Side-chain replacements in a minibinder against a NIPSNAP domain-containing protein

The target is a NIPSNAP domain-containing protein from Burkholderiaceae.

Target sequence: MIVEIRTYTCRVGSVPLFLEAYEKEGLPLQREYLGEPIGWFVSEVGSLNEVVHLWRFEDMADRETRRAAMQQDERWRTFLRSMAASNHLISQESSIYRPTSFSKMQ

Starting minibinder sequence: GPRELQRRLRRRHRRQLRSLRRQARRVRRARRGGAPDGPALLDRLIVDAMNVFLQGDVVVDISEVEAILADALA

Structure prediction before any mutation:
């Protein structure tokens, strides 16, 4: 089992609009193909204008298969056009972790 | 190991960028030649570039997408 943490940095002031677009258009597709996320969080203190979302996969092959299926969906492509037009994001990062032996999530 | 996996992901990202740059050149040629499919090719490029950005396996800055789109629109 692996956990992916995706960190998105938004333009100043755009986090509410970014979250609204994702909740309405992106997240339903992510749920359909990737399952329920571990969570979505917005920065409260620290690096401002940051949104993180966390996902579990069985392994890197499972991640590749499920993400590839989502990316072929025309509804996902429509969401990508919307994100390009709105221009809320300035960068993104992905980090992938394995649980330690003492983690309840295994 | 983890260093090898990270190197593989970086190579994949570089291949994706090369593919997008070739696509951008095709878009530019189609637009400059007045081809009727120019707008559809540009739309496909936008979608593919945003997908590489949003679903990237490495750190990606929007400036990489912006550079590709600027080339297509030149």
């Amino acid at each position: 089992m692996i956990v992916e943490i995706r960190t998105y940095t938004c333009r100043v002031g755009s986090v509410p609009l970014f979250l609204e677009a994702y909740e309405k258009e992106g997240l339903p597709l992510q749920r359909e193909y990737l399952g329920e996320p571990i969570g979505w969080f917005v920065s409260e203190v620290g690096s401002l204008n940051e949104v993180v979302h966390l996902w579990r996969f069985e392994d890197m092959a499972d991640r590749e298969t499920r993400r590839a299926a989502m990316q072929q969906d025309e509804r996902w492509r429509t969401f990508l056009r919307s994100m390009a037009a709105s221009n809320h994001l300035i960068s993104q990062e992905s980090s992938i972790y394995r649980p330690t032996s003492f983690s309840k999530m295994q | 190991g983890p260093r090898e996996l990270q190197r593989r992901l970086r190579r994949r990202h570089r291949r994706q960028l090369r593919s997008l740059r070739r696509q951008a050149r095709r878009v530019r040629r189609a637009r400059r030649g007045g081809a009727p499919d120019g707008p559809a090719l540009l739309d496909r490029l936008i979608v593919d570039a945003m997908n590489v950005f949003l679903q990237g396996d490495v750190v990606v800055d929007i400036s990489e997408v912006e550079a590709i789109l600027a080339d297509a629109l030149a």

All structures and binding outcomes described here are computed predictions, not measurements.

With tyrosine in place of both Val47 and Gln55, in the binder's second helix, predicted binding weakens. In the starting design, Val47 rests against target Arg77, Leu80 and Arg81, while Gln55 lies among target Arg67, Gln71 and Trp76. The mutant cannot be placed reliably on the target, so contacts cannot explain the loss. The starting design remains the parent, the best design so far.

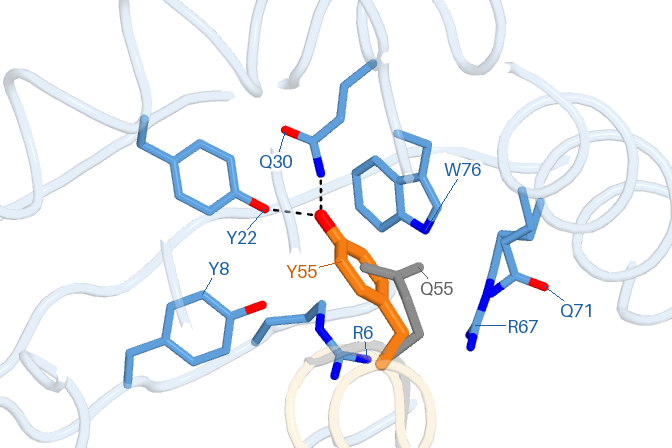
Tyrosine (orange) in place of Gln55 (gray), with target residues in blue, including Arg67, Gln71 and Trp76. Throughout, dashed lines are the polar contacts of just the one model drawn; the text counts only contacts that most of the models share.

Predicted binding improves greatly with methionine in place of Gln55 and histidine in place of Asp61, in the following loop. Met55 gives up a side-chain hydrogen bond to target Arg67, but keeps the backbone bond and adds target Met70 to its packing partners. His61 packs against target Ile90, which aspartate only grazed. Better nonpolar packing at either site may account for the gain, and this mutant becomes the parent.

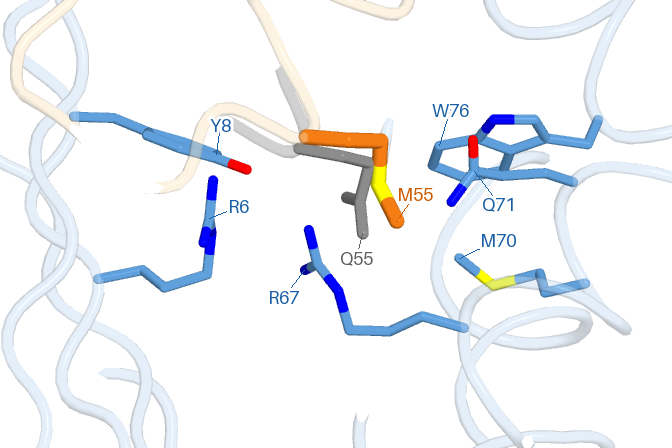
Methionine in place of Gln55, with target Arg67, Met70, Gln71 and Trp76.

Lysine in place of Val47 and asparagine in place of Ile62 leave a large predicted advantage with the parent. There, Ile62 of the third helix lies against target Ile90 and shares a backbone hydrogen bond with it. Both replacements put polar groups at hydrophobic contacts, a plausible cost, although the mutant yields no dependable model of the complex.

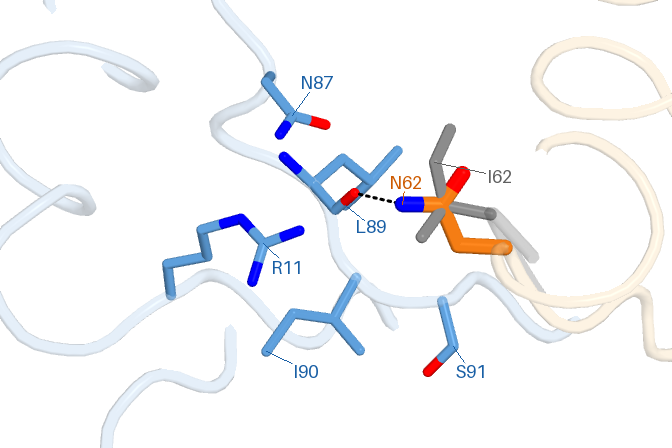
Asparagine in place of Ile62, with target Arg11, Leu89 and Ile90.

A mutant with tyrosine in place of Asp43 and leucine in place of Val47 shows a large loss of predicted affinity. In the second helix, Tyr43 reduces a salt bridge with target Arg81 to a hydrogen bond, and Leu47 loses valine's contact with target Arg77. Binder Asn51 and Leu54 also lose packing, suggesting that the larger side chains disturb the seating of the helix.

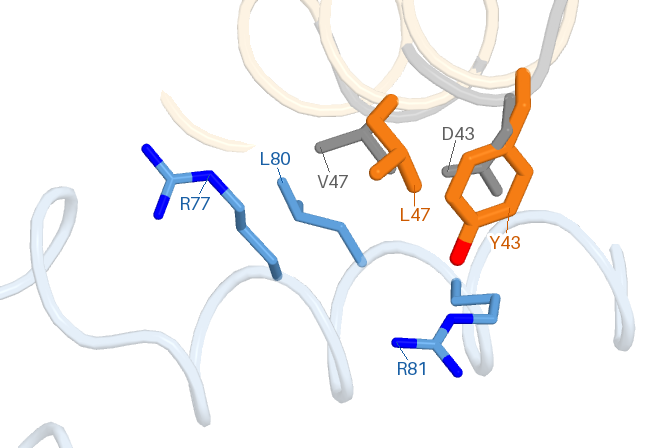
Leucine in place of Val47 and tyrosine in place of Asp43, with target Arg77, Leu80 and Arg81.

With arginine in place of His61 and glycine in place of Ile62, modelled binding weakens. The backbone hydrogen bond to target Ile90 survives, but Arg61 only brushes that residue and Gly62 has no side chain to set against it. Uncovering Ile90 probably outweighs the contacts gained elsewhere.

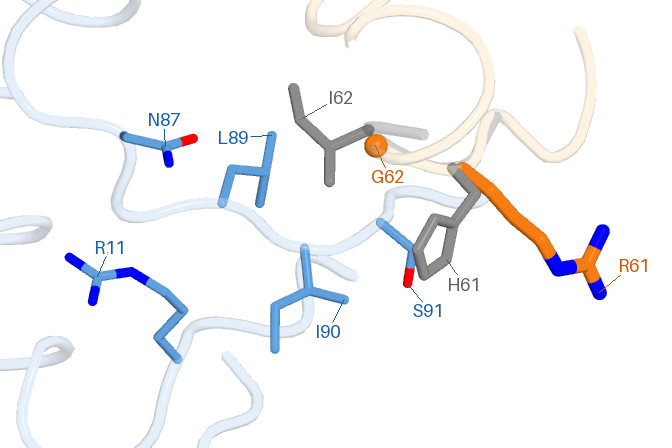
Glycine in place of Ile62 and arginine in place of His61, with target Ile90 and Ser91.

Predicted binding deteriorates sharply with serine in place of Met55 and valine in place of Glu66. Ser55 forms hydrogen bonds with target Arg67 and Gln71 but loses all of methionine's packing. Val66, in the third helix, cannot keep the salt bridge to target Arg11, and binder Asp57 loses its bridge to target Arg67. Lost packing and lost charge pairs may both contribute.

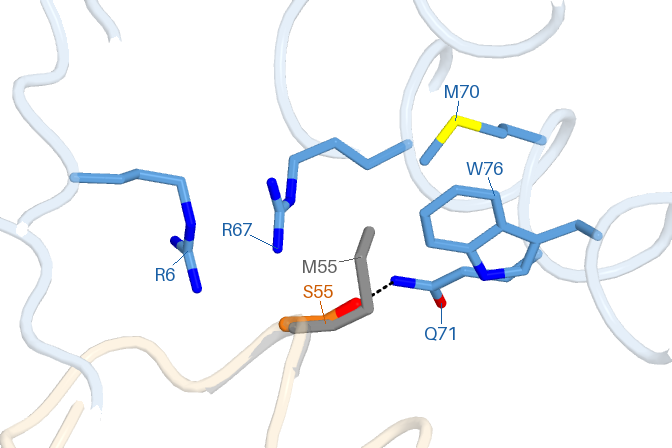
Serine in place of Met55, with target Arg67, Met70, Gln71 and Trp76.

Against a mutant with glutamate in place of Met55 and arginine in place of Val59, the parent holds the predicted advantage. This is despite new salt bridges from Glu55 to target Arg67 and from loop residue Arg59 to target Glu93. The contact with target Met70 disappears, and stripping water from a carboxylate in this partly nonpolar site may cost more than the charge pairs return.

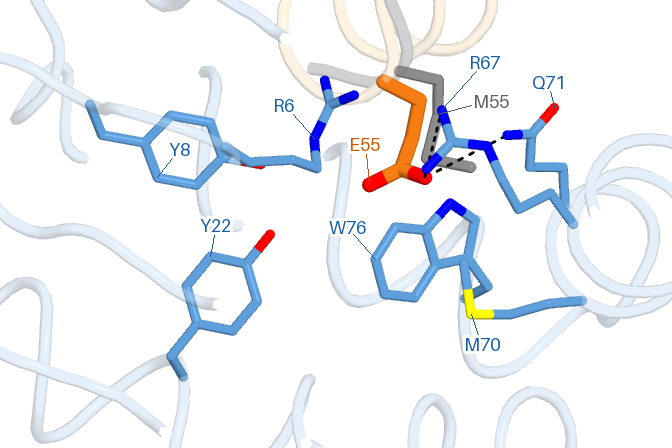
Glutamate in place of Met55, with target Arg67, Met70, Gln71 and Trp76.

Leucine in place of Asp43 and valine in place of Ile62 bring a large loss of predicted affinity. Val62 preserves both packing and backbone bonding with target Ile90. Leu43, however, forfeits the salt bridge and hardly reaches target Arg81, while binder Val47 slips off target Leu80. Both mutants lacking Asp43 fare badly, which suggests that its charge matters, though neither isolates it.

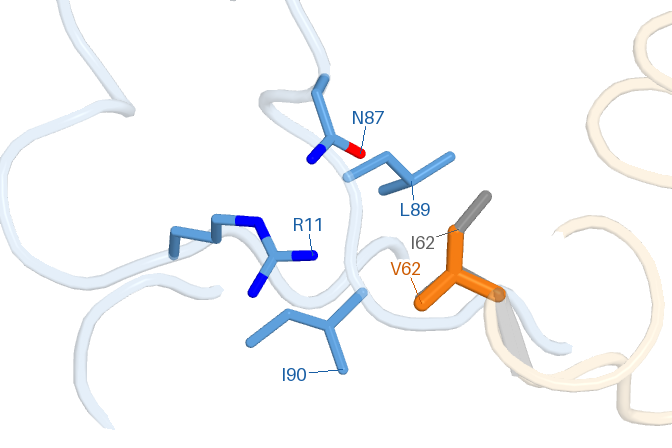
Valine in place of Ile62, with target Arg11, Leu89 and Ile90.

With methionine in place of Leu54 and threonine in place of Val59, predicted binding improves. Near the end of the second helix, Met54 trades leucine's packing against target Tyr8 and Trp76 for Met83 and Leu89, retains Phe79 and Leu80, and adds a backbone hydrogen bond to Tyr8. Thr59 touches target Glu93 as valine did. The flexible methionine may fit this hydrophobic patch better, but the effects are not separated, and both replacements pass into the new parent.

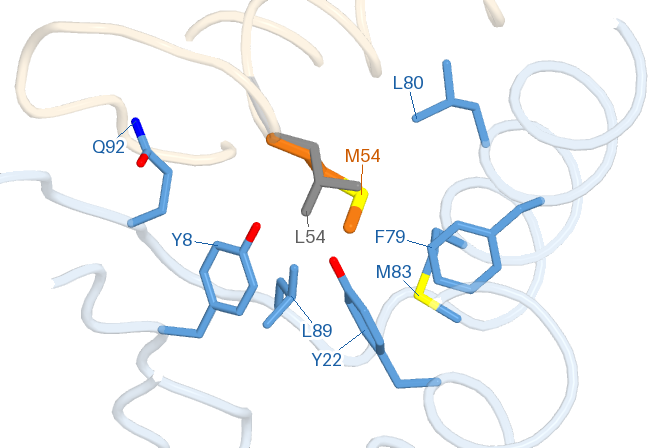
Methionine in place of Leu54, with target Tyr8, Phe79, Leu80, Met83 and Leu89.

Computed binding deteriorates greatly with tyrosine in place of Phe53 and glutamine in place of His61. Phe53, in the second helix, lies along target Leu89, Ile90, Ser91 and Gln92. Tyrosine adds hydrogen bonds to the target backbone at Leu89 and Ser91 but stops packing against Ile90, which Gln61 scarcely touches. The polar gains apparently fail to repay the lost hydrophobic contact.

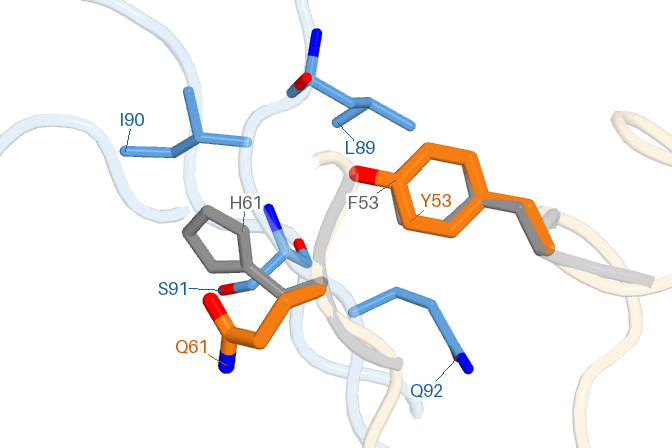
Tyrosine in place of Phe53 and glutamine in place of His61, with target Leu89 through Gln92.

Leucine in place of Phe53, glutamine in place of Val60 and aspartate in place of Glu66 leave the parent far ahead in predicted binding. Leu53 retains only target Leu89 among phenylalanine's partners, whereas Gln60 keeps the loop's backbone bond to target Gln92. Asp66 loses the salt bridge to target Arg11 despite having the same charge, probably because it is too short.

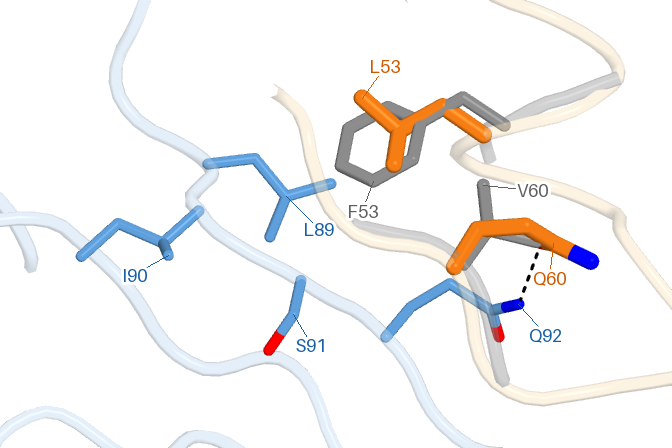
Leucine in place of Phe53 and glutamine in place of Val60, with target Leu89 through Gln92.

A mutant with glutamine in place of Met50, arginine in place of Phe53 and isoleucine in place of His61 suffers a large loss of predicted affinity. In the parent, Met50 of the second helix covers target Leu80, Met83 and Ala84, while Phe53 and His61 share target Ile90. Polar side chains at 50 and 53 likely suit these surfaces poorly, but the mutant's placement is too uncertain to show this.

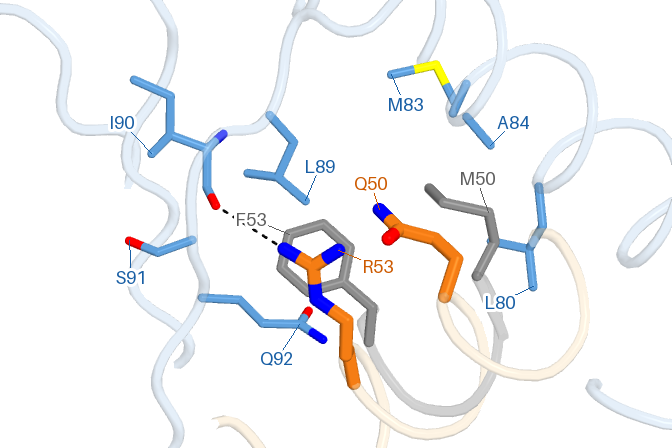
Arginine in place of Phe53 and glutamine in place of Met50, with target Leu80, Met83, Ala84 and Ile90.

With tryptophan in place of both Asn51 and Met55, and phenylalanine in place of His61, predicted binding weakens. The tryptophans, both in the second helix, touch more of the target, with binder Trp55 reaching target Gln30 and Leu34. Yet Asn51's hydrogen bond to target Trp76 is lost, binder Met54 leaves target Phe79 and Leu80, and Phe61 meets target Ser91 instead of Ile90. The added bulk may displace better-fitting contacts.

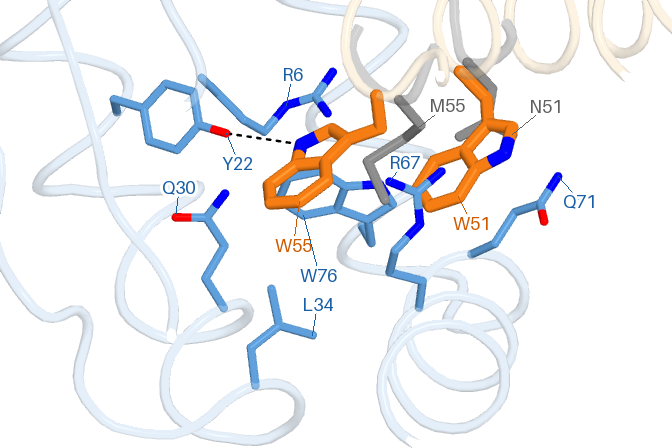
Tryptophan in place of Met55 and Asn51, with target Gln30, Leu34, Arg67, Gln71 and Trp76.

Modelled binding deteriorates with tyrosine in place of Phe53 and valine in place of Ile62. Val62 keeps isoleucine's contacts, while Tyr53 again bonds to the target backbone and gives up packing against target Ile90. Binder Asn51 also loses its hydrogen bond to target Gln71. The repeated pattern suggests that a hydroxyl at 53 is unhelpful, although tyrosine is never tested alone.

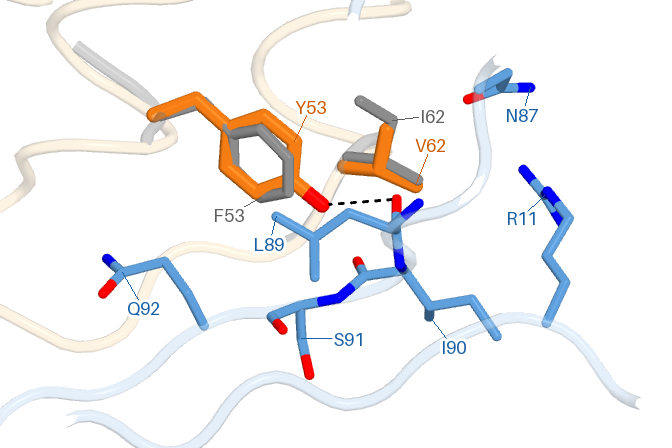
Tyrosine in place of Phe53 and valine in place of Ile62, with target Leu89 through Gln92.

Leucine in place of Phe53 and phenylalanine in place of Met55 leave the predicted advantage with the parent. Leu53 once more reaches only target Leu89. Phe55 keeps target Trp76 but exchanges packing against Arg67, Met70 and Gln71 for Tyr22 and Leu80. Binder Met54 loses that same Leu80, so the rigid ring may be competing with its neighbor.

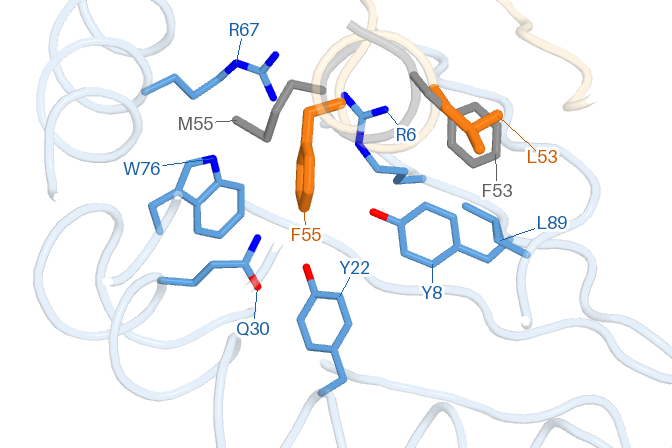
Phenylalanine in place of Met55 and leucine in place of Phe53, with target Tyr22, Arg67, Trp76 and Leu89.

Phenylalanine in place of Leu9, glutamate in place of Arg44 and glutamine in place of Asn51 bring a gain in predicted affinity. In the first helix, Phe9 packs against target Met60 and Ile96, where leucine made no lasting contact. In the second, Glu44 removes a positive charge near target Arg77, presumably easing repulsion while hardly touching it. Gln51 keeps the hydrogen bond to target Trp76 and bonds to the backbone of target Gln71. Any of these could contribute, and all are retained.

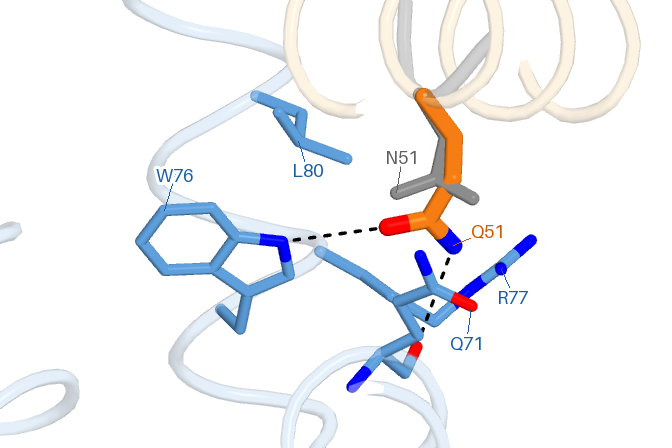
Glutamine in place of Asn51, with target Gln71, Trp76, Arg77 and Leu80.

This mutant is the best design overall and is predicted to bind far better than the starting design, through a confidently modelled interface. It carries Phe9, Glu44, Gln51, Met54, Met55, Thr59 and His61.

Final sequence: GPRELQRRFRRRHRRQLRSLRRQARRVRRARRGGAPDGPALLDELIVDAMQVFMMGDVTVHISEVEAILADALA

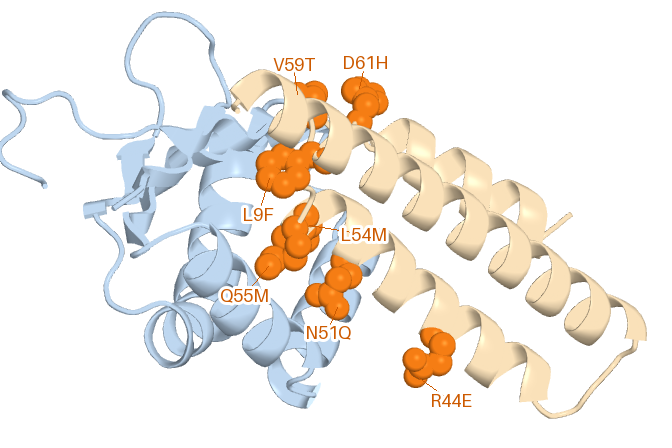
The final complex, with the target pale blue, the binder pale orange and side chains that differ from the start as orange spheres.

The predictions favor a binder whose second helix presents well-fitted hydrophobic side chains: Val47, Met50 and Met54 around target Leu80, Phe53 along target Leu89 to Gln92, and a flexible Met55 against target Met70 and Trp76. An amide at 51 supplies hydrogen bonds to target Gln71 and Trp76. Beyond this helix, binder positions 58, 60 and 62 make backbone bonds to target Gln92 and Ile90, His61 and Ile62 cover Ile90, and Phe9 extends the interface to target Met60 and Ile96. The favored design meets the target's arginines with acidic residues, pairing Asp43 with Arg81, Asp48 with Arg77, Asp57 with Arg63 and Arg67, and Glu66 with Arg11.

Because every mutant combines replacements, preferences at single positions remain inferences. Within that limit, the predictions favor avoiding larger residues at 47, substitutes for phenylalanine at 53, small, charged or aromatic residues at 55, and positive charge near target Arg77. They also favor keeping the acidic anchors and the nonpolar packing intact, since mutants that give these up generally fare worse even when they gain new polar contacts.